The target was a TIGR02444 family protein from a Geminicoccaceae bacterium.

Target sequence: MTGHPSLWTFAIAFYGKPGVSDSLIALQDRLGADVDRLLFALWAGQAFGHELDGSDRRKAAELVEDWQAEVVAPLRAARRAILARSPLASRQRERIDALREELLEVEIRLEHVELDALEGLPAAWGEASSTGPAERHACAMRNLRSLLADLDVEPDGESEAAVGVISAALRRFP

Starting minibinder: SRSREAIASLSPGMREFVESFLREYGLSPDDDEAVRIIIRGAARFYRAFPDARDAELLARFFVARALR

Computed backbone of the complex, before any changes:
């Protein structure tokens, strides 16, 4: 058996677990985190037992940060600006709903590009150690924390609560 | 309510998805905007994917994003 899902498959399945989407979005909105890199960090620990050192995190950032900042995030902002309560939405609700959904679909496809690029990085990592689930969980959480520490924003209580939710959900994830 | 009636009229698979999602995310079945977003988002994937497992996973991923 290969022993791990692809990053894309992991991301879809994990993101949909109760509490996970809200927690990841909280880290994005409060700290400026790139959710796709956070998912990559969790996956690296969970699937490979691989601790992301400074070089690993720098390579990931250099590979995808401009894509995220210049393409994905502006599209996300435009999609989020289409609110159900906008005056245009009340007059053309079906049309606006459909366009918002199309924007989200494009946003997700752009993120899939980012995740596929990140999935190429393990080729340089050598053999994963034969670590157990508890060690992989701990590794994944250290990876997440290391990415968060790279941000120039002090975490608050809401951000720490979000990390706790992610940790609990990951522990129960197959 | 309109939202409750819309949920009740769904196919069994779609209804189970919507009710489960609302419960898990702590959303009211009377929240017209949320229910509309969930139903519309789920329908995109239940029509597109014959494998119910794949449809459910992608629908949950999409809907969770669409609400935020």

All structures and changes in binding were computed, not measured.

The first mutant combined E33->F and R65->L in the binder, and its predicted affinity fell sharply. In the starting design, E33 on helix 3 rested against target A84, while R65 on helix 4 lay along target Y15 and L104 and formed salt bridges with E107 and E111. Leucine cannot pair with those acids, a plausible cost, but the mutant could not be placed reliably on the target and neither mutation could be singled out. The starting design remained the current lead.

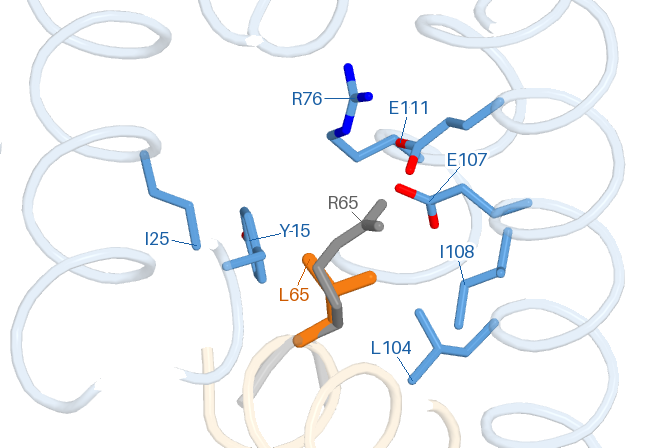
Binder R65->L near target Y15, E107 and E111, with the old side chain in gray, the new one in orange and target residues in blue. Throughout, dashed lines are the polar contacts of just the one model drawn; the text counts only contacts that most of the models share.

With F62->I and R68->Q, predicted affinity also dropped steeply. Binder F62 on helix 4 had spread across target E101, L104, E105 and I108, whereas the smaller isoleucine only grazed L104. At the binder's C terminus, glutamine replaced the salt bridge to target D22 with a hydrogen bond and kept the contacts with I25 and R80. The lost aromatic packing therefore seemed the likelier cause.

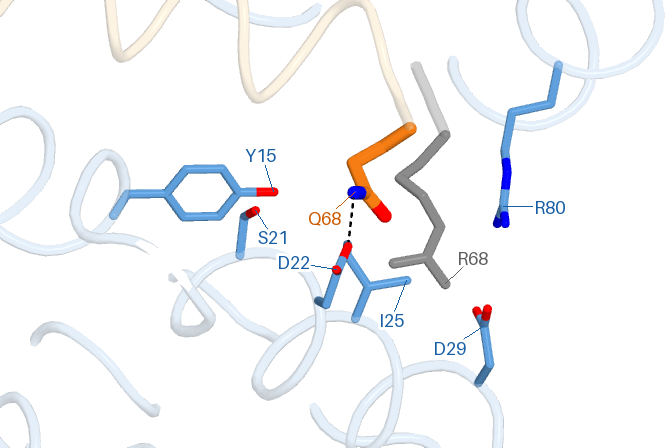
Binder R68->Q beside target D22, I25 and R80.

Pairing R40->N with F62->M produced a large fall in predicted affinity. From helix 3, binder R40 had formed salt bridges with target E94 and E101. Asparagine is short and neutral, and methionine lacks the broad face of phenylalanine, so either might have weakened the interface. No dependable model of the complex emerged to decide between them.

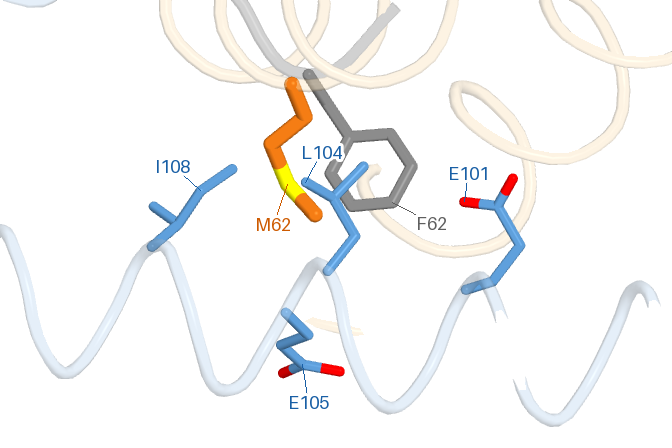
Binder F62->M among target E101, L104, E105 and I108.

The mutant carrying R40->Y and R68->I fell far below the current lead in predicted affinity. It gave up the arginines that had paired with target E94 and E101 on one side of the site and D22 on the other. Losing these charge pairs was a reasonable explanation, although the mutant's position on the target was too uncertain to show new contacts.

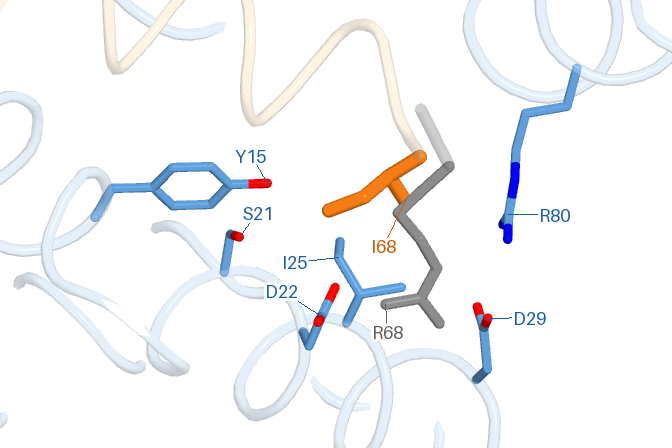
Binder R68->I near target S21, D22, I25 and R80.

Y25->H and F45->V together raised predicted affinity, and this mutant became the current lead. Binder Y25 on helix 2 had only brushed target G16, K17 and S21, and histidine sat just as lightly by G16, K17 and P18. Position 45 had no lasting contact with the target in either form. Elsewhere, binder E33 gained a salt bridge to target R93, and binder R60 lost its hydrogen bond to the backbone of target G16. The contacts at the mutated positions did not explain the gain.

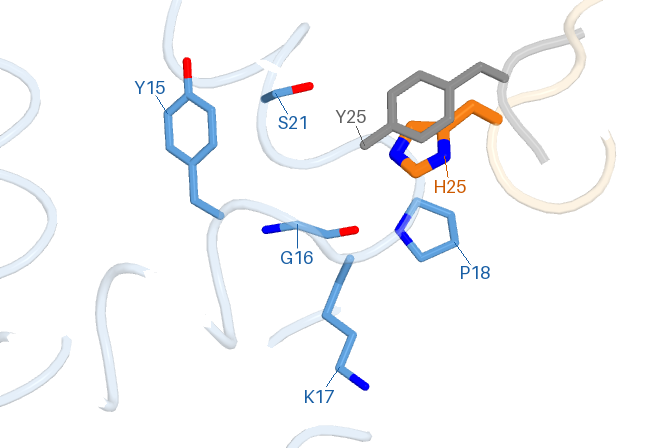
Binder Y25->H next to target G16, K17, P18 and S21.

When A64->Q and R68->Y were added, predicted affinity fell. Binder Q64 still packed against target Y15 and added a hydrogen bond to S21. Binder Y68 kept the contacts with target I25 and R80 but offered nothing in place of the salt bridge to D22, and binder E24 slipped off target P18. Leaving D22 without a polar partner may have outweighed the new hydrogen bond.

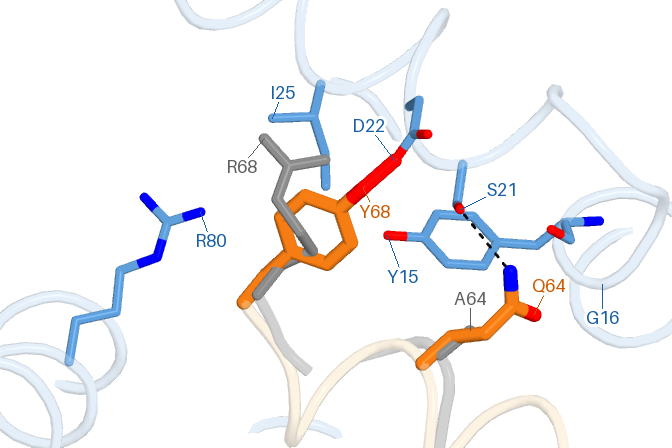
Binder R68->Y and A64->Q with target Y15, S21, D22 and I25.

E24->D with A64->L brought a rise in predicted affinity, and both mutations were carried forward. On binder helix 4, alanine had reached only target Y15, while leucine extended over Y15, G16 and S21. The shorter acid at binder position 24 largely withdrew from target P18. Fuller packing by leucine was the more probable source of the gain, though it was not tested alone.

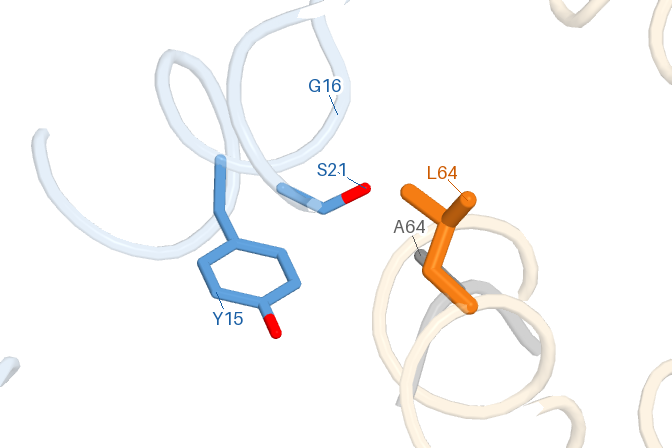
Binder A64->L against target Y15, G16 and S21.

E16->R and R60->N left predicted affinity essentially unchanged, and the current lead was retained. Binder position 16 made no steady contact with the target, whichever charge it carried. Binder N60 formed a hydrogen bond to the backbone of target G16, which arginine had only skimmed. Such a bond may be worth little if it merely replaces one to water.

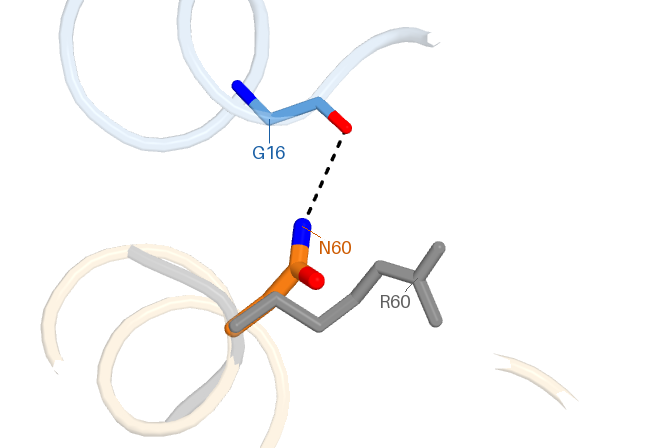
Binder R60->N beside target G16.

A mutant with S20->D and R68->Q roughly matched the current lead in predicted affinity and was not adopted. Binder position 20 did not engage the target before or after. Binder Q68 traded the salt bridge for hydrogen bonds to target Y15, S21 and D22 while holding on to I25 and R80, and binder L64 lost its packing on target S21. Unlike tyrosine, glutamine still gave D22 a partner, suggesting that polar contact mattered more here than positive charge.

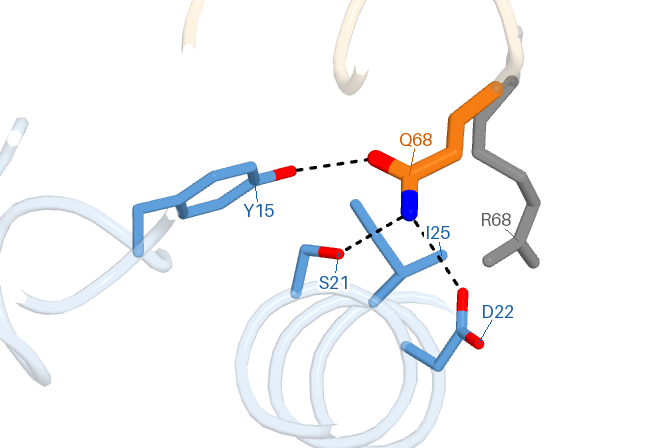
Binder R68->Q among target Y15, S21, D22 and I25.

R36->Q, R40->M, R60->K and F61->H, introduced together, lowered predicted affinity greatly. Neutral residues at binder positions 36 and 40 gave up the salt bridges to target E94, D97 and E101, although M40 still leaned on E101. Binder H61 met the same target residues as phenylalanine, I12, Y15 and I108, but put a more polar ring on this hydrophobic patch. Binder K60 made no persistent contact. Both the lost charges and the poorer hydrophobic match could have contributed.

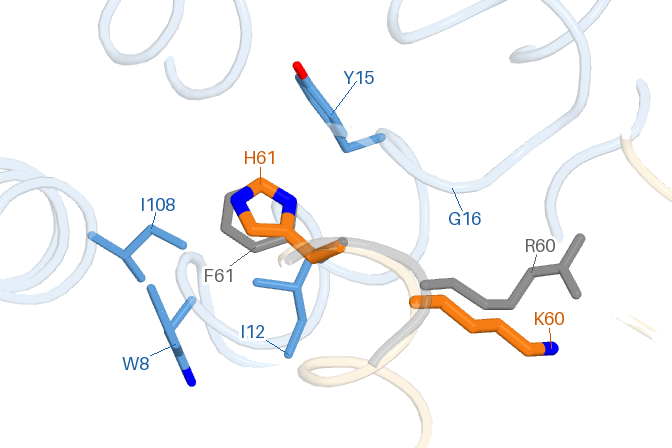
Binder F61->H and R60->K near target I12, Y15, G16 and I108.

After R40->Y, R44->L, L58->F and R60->M, predicted affinity was much lower. The binder shifted on the target. Its Y40 hydrogen-bonded to target E105, its L44 packed on the same residue, and its F58 reached beyond target W8 to E105, I108 and R109, while binder M60 stayed clear. The salt bridges from binder R40 and R44 to target E94, E101 and E105 were gone, however, and added packing appeared to be a poor substitute on so acidic a surface.

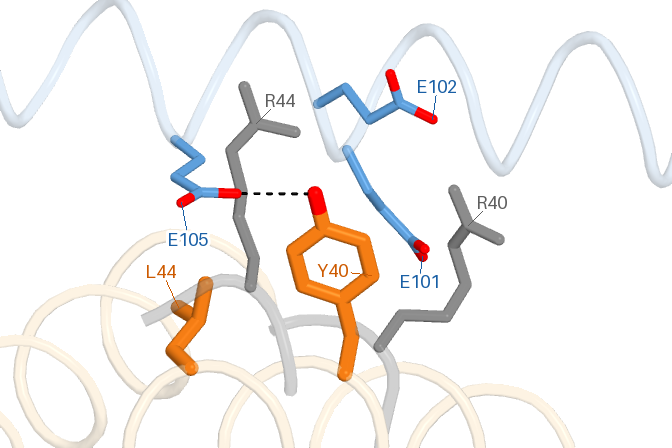
Binder R40->Y and R44->L by target E101, E102 and E105, with the old binder superimposed on the new pose.

D24->S and L57->E made no appreciable difference to predicted affinity, so neither was kept. Serine, like aspartate, lay at the fringe of target P18. Binder E57 stayed against target A13 but let go of I12, while binder R60 settled onto target G16. Both mutated positions seemed tolerant, perhaps because they sat at the rim of the site.

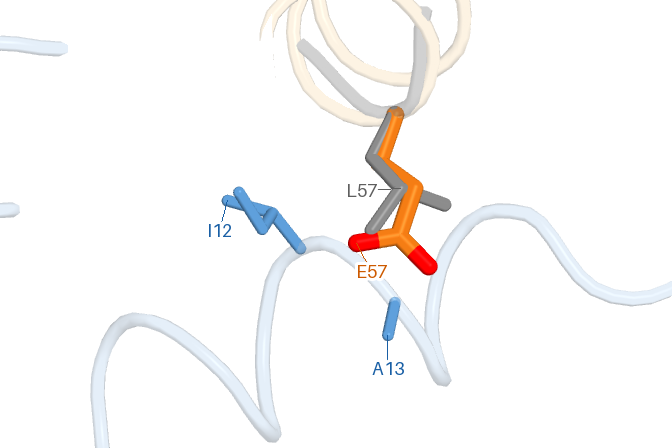
Binder L57->E beside target I12 and A13.

The combination of D54->E and R65->M reduced predicted affinity. In a binder loop, E54 gained packing and a hydrogen bond with target T9. Binder M65 preserved arginine's packing on target Y15, L104 and I108 and the backbone hydrogen bond to R79, but lost the salt bridges to E107 and E111. Those bridges were probably worth more than any relief from repulsion by nearby target R76 and R79.

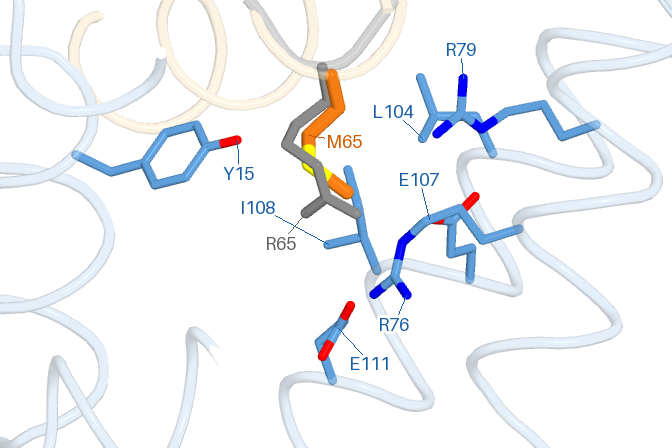
Binder R65->M amid target Y15, R76, R79, E107 and E111.

With R40->I and L57->V, predicted affinity fell a long way. Binder I40 still packed against target D97 and E101 but could form no salt bridges, and neighboring binder R36 lost its bridge to target E94. Binder V57 kept target I12 and exchanged A13 for Y15 and G16. Since position 57 had tolerated glutamate, suspicion rested mainly on the loss of R40, whose every replacement had accompanied a large fall.

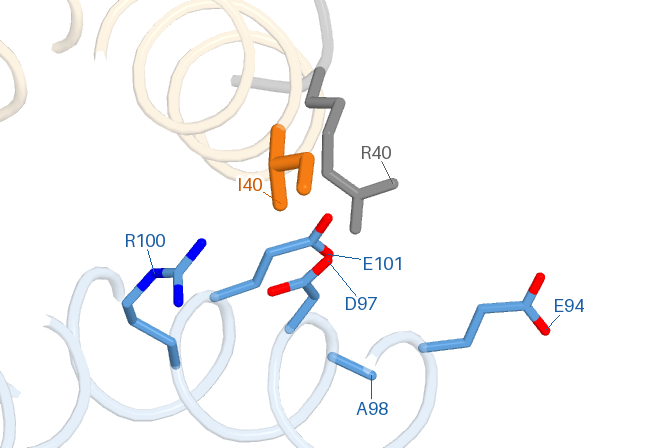
Binder R40->I facing target E94, D97 and E101.

F61->I together with L64->M caused a steep decline in predicted affinity. Binder I61 retained target I12 and Y15 but no longer reached I108, and binder M64 kept only target G16. Binder R65 also exchanged its packing on target Y15 for a hydrogen bond and lost its backbone bond to R79. Helix 4 seemed to fit less closely around Y15, through either mutation or both.

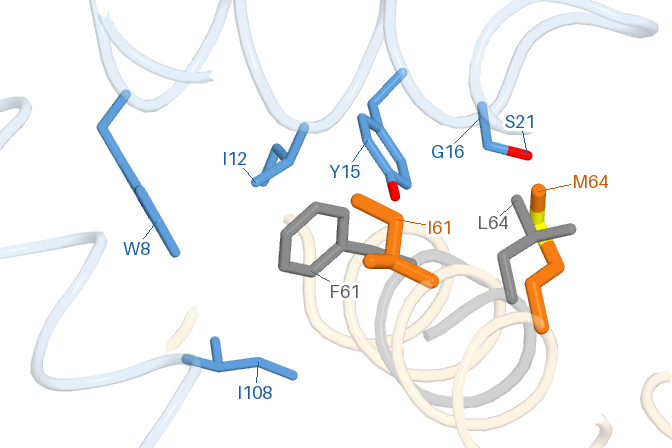
Binder F61->I and L64->M with target I12, Y15, G16, S21 and I108.

For the mutant bearing S9->A, L57->I, L58->R and A66->L, predicted affinity rose, making it the current lead. Binder L66 kept the backbone hydrogen bond to target R100 and added packing on E101 and L104, which alanine had not reached. Binder I57 held target I12 and A13 as before, binder R58 left target W8 and scarcely met I12, and binder A9 lay outside the interface. Binder R44 also gained packing on target E105. The larger side chain at position 66 offered the simplest explanation, though its effect was not isolated.

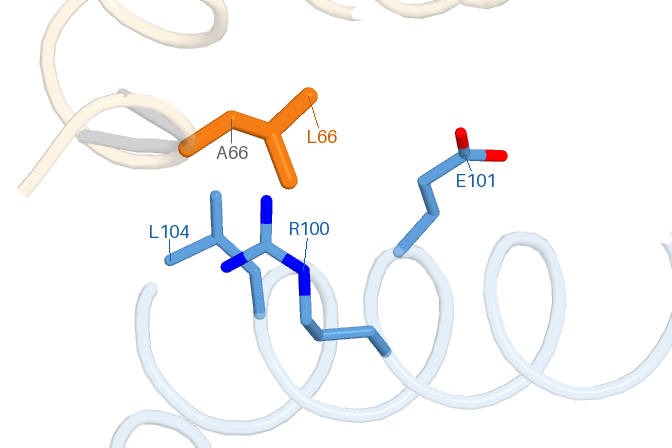
Binder A66->L against target R100, E101 and L104.

E33->R, I37->V, F62->Y and L66->A then lowered predicted affinity. Reversing the charge at binder position 33 broke the salt bridge to target R93 and placed an arginine near target R100, while binder V37 lost a faint contact with R100. Binder Y62 kept target L104 and I108 but not E101 or E105, and alanine at position 66 surrendered the packing that leucine had added. Repulsion and thinner packing may both have played a part.

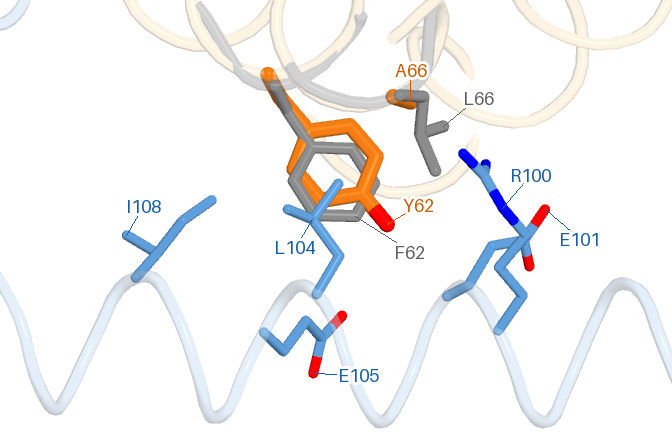
Binder F62->Y and L66->A near target R100, E101, L104, E105 and I108.

The best design overall thus carried S9->A, E24->D, Y25->H, F45->V, L57->I, L58->R, A64->L and A66->L. Its predicted affinity was far above that of the starting design, and its interface was modelled with confidence.

Final minibinder: SRSREAIAALSPGMREFVESFLRDHGLSPDDDEAVRIIIRGAARVYRAFPDARDAEIRARFFVLRLLR

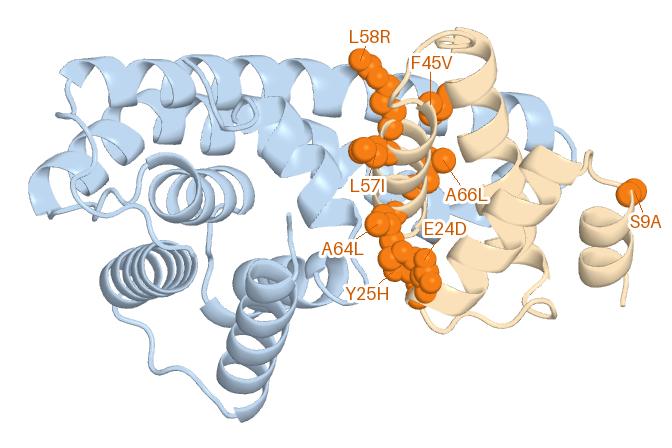
The final complex, with the target in pale blue, the binder in pale orange and side chains that differ from the start as orange spheres.

The predictions favored a binder that met this target with positive charge on helix 3 and close hydrophobic packing on helix 4. Arginines at binder positions 36, 40 and 44 matched the acidic stretch of target E94, D97, E101 and E105, with the strongest evidence for R40. Phenylalanines at binder positions 61 and 62 covered target I12, Y15, L104 and I108, and leucines at 64 and 66 extended the packed surface. Binder R65 supplied both packing and a charge for target E107 and E111, while binder E33 complemented target R93. Position 68 was best served by a polar partner for target D22, either arginine or glutamine, whereas binder positions 24, 57 and 60 appeared to allow more variety.

Because the mutations always came in groups, these preferences remained inferences. The changes to avoid, by the same predictions, were neutral replacements for binder R36, R40, R44 or R65, smaller or more polar residues at 61 and 62, and a side chain at 68 that left target D22 unpartnered.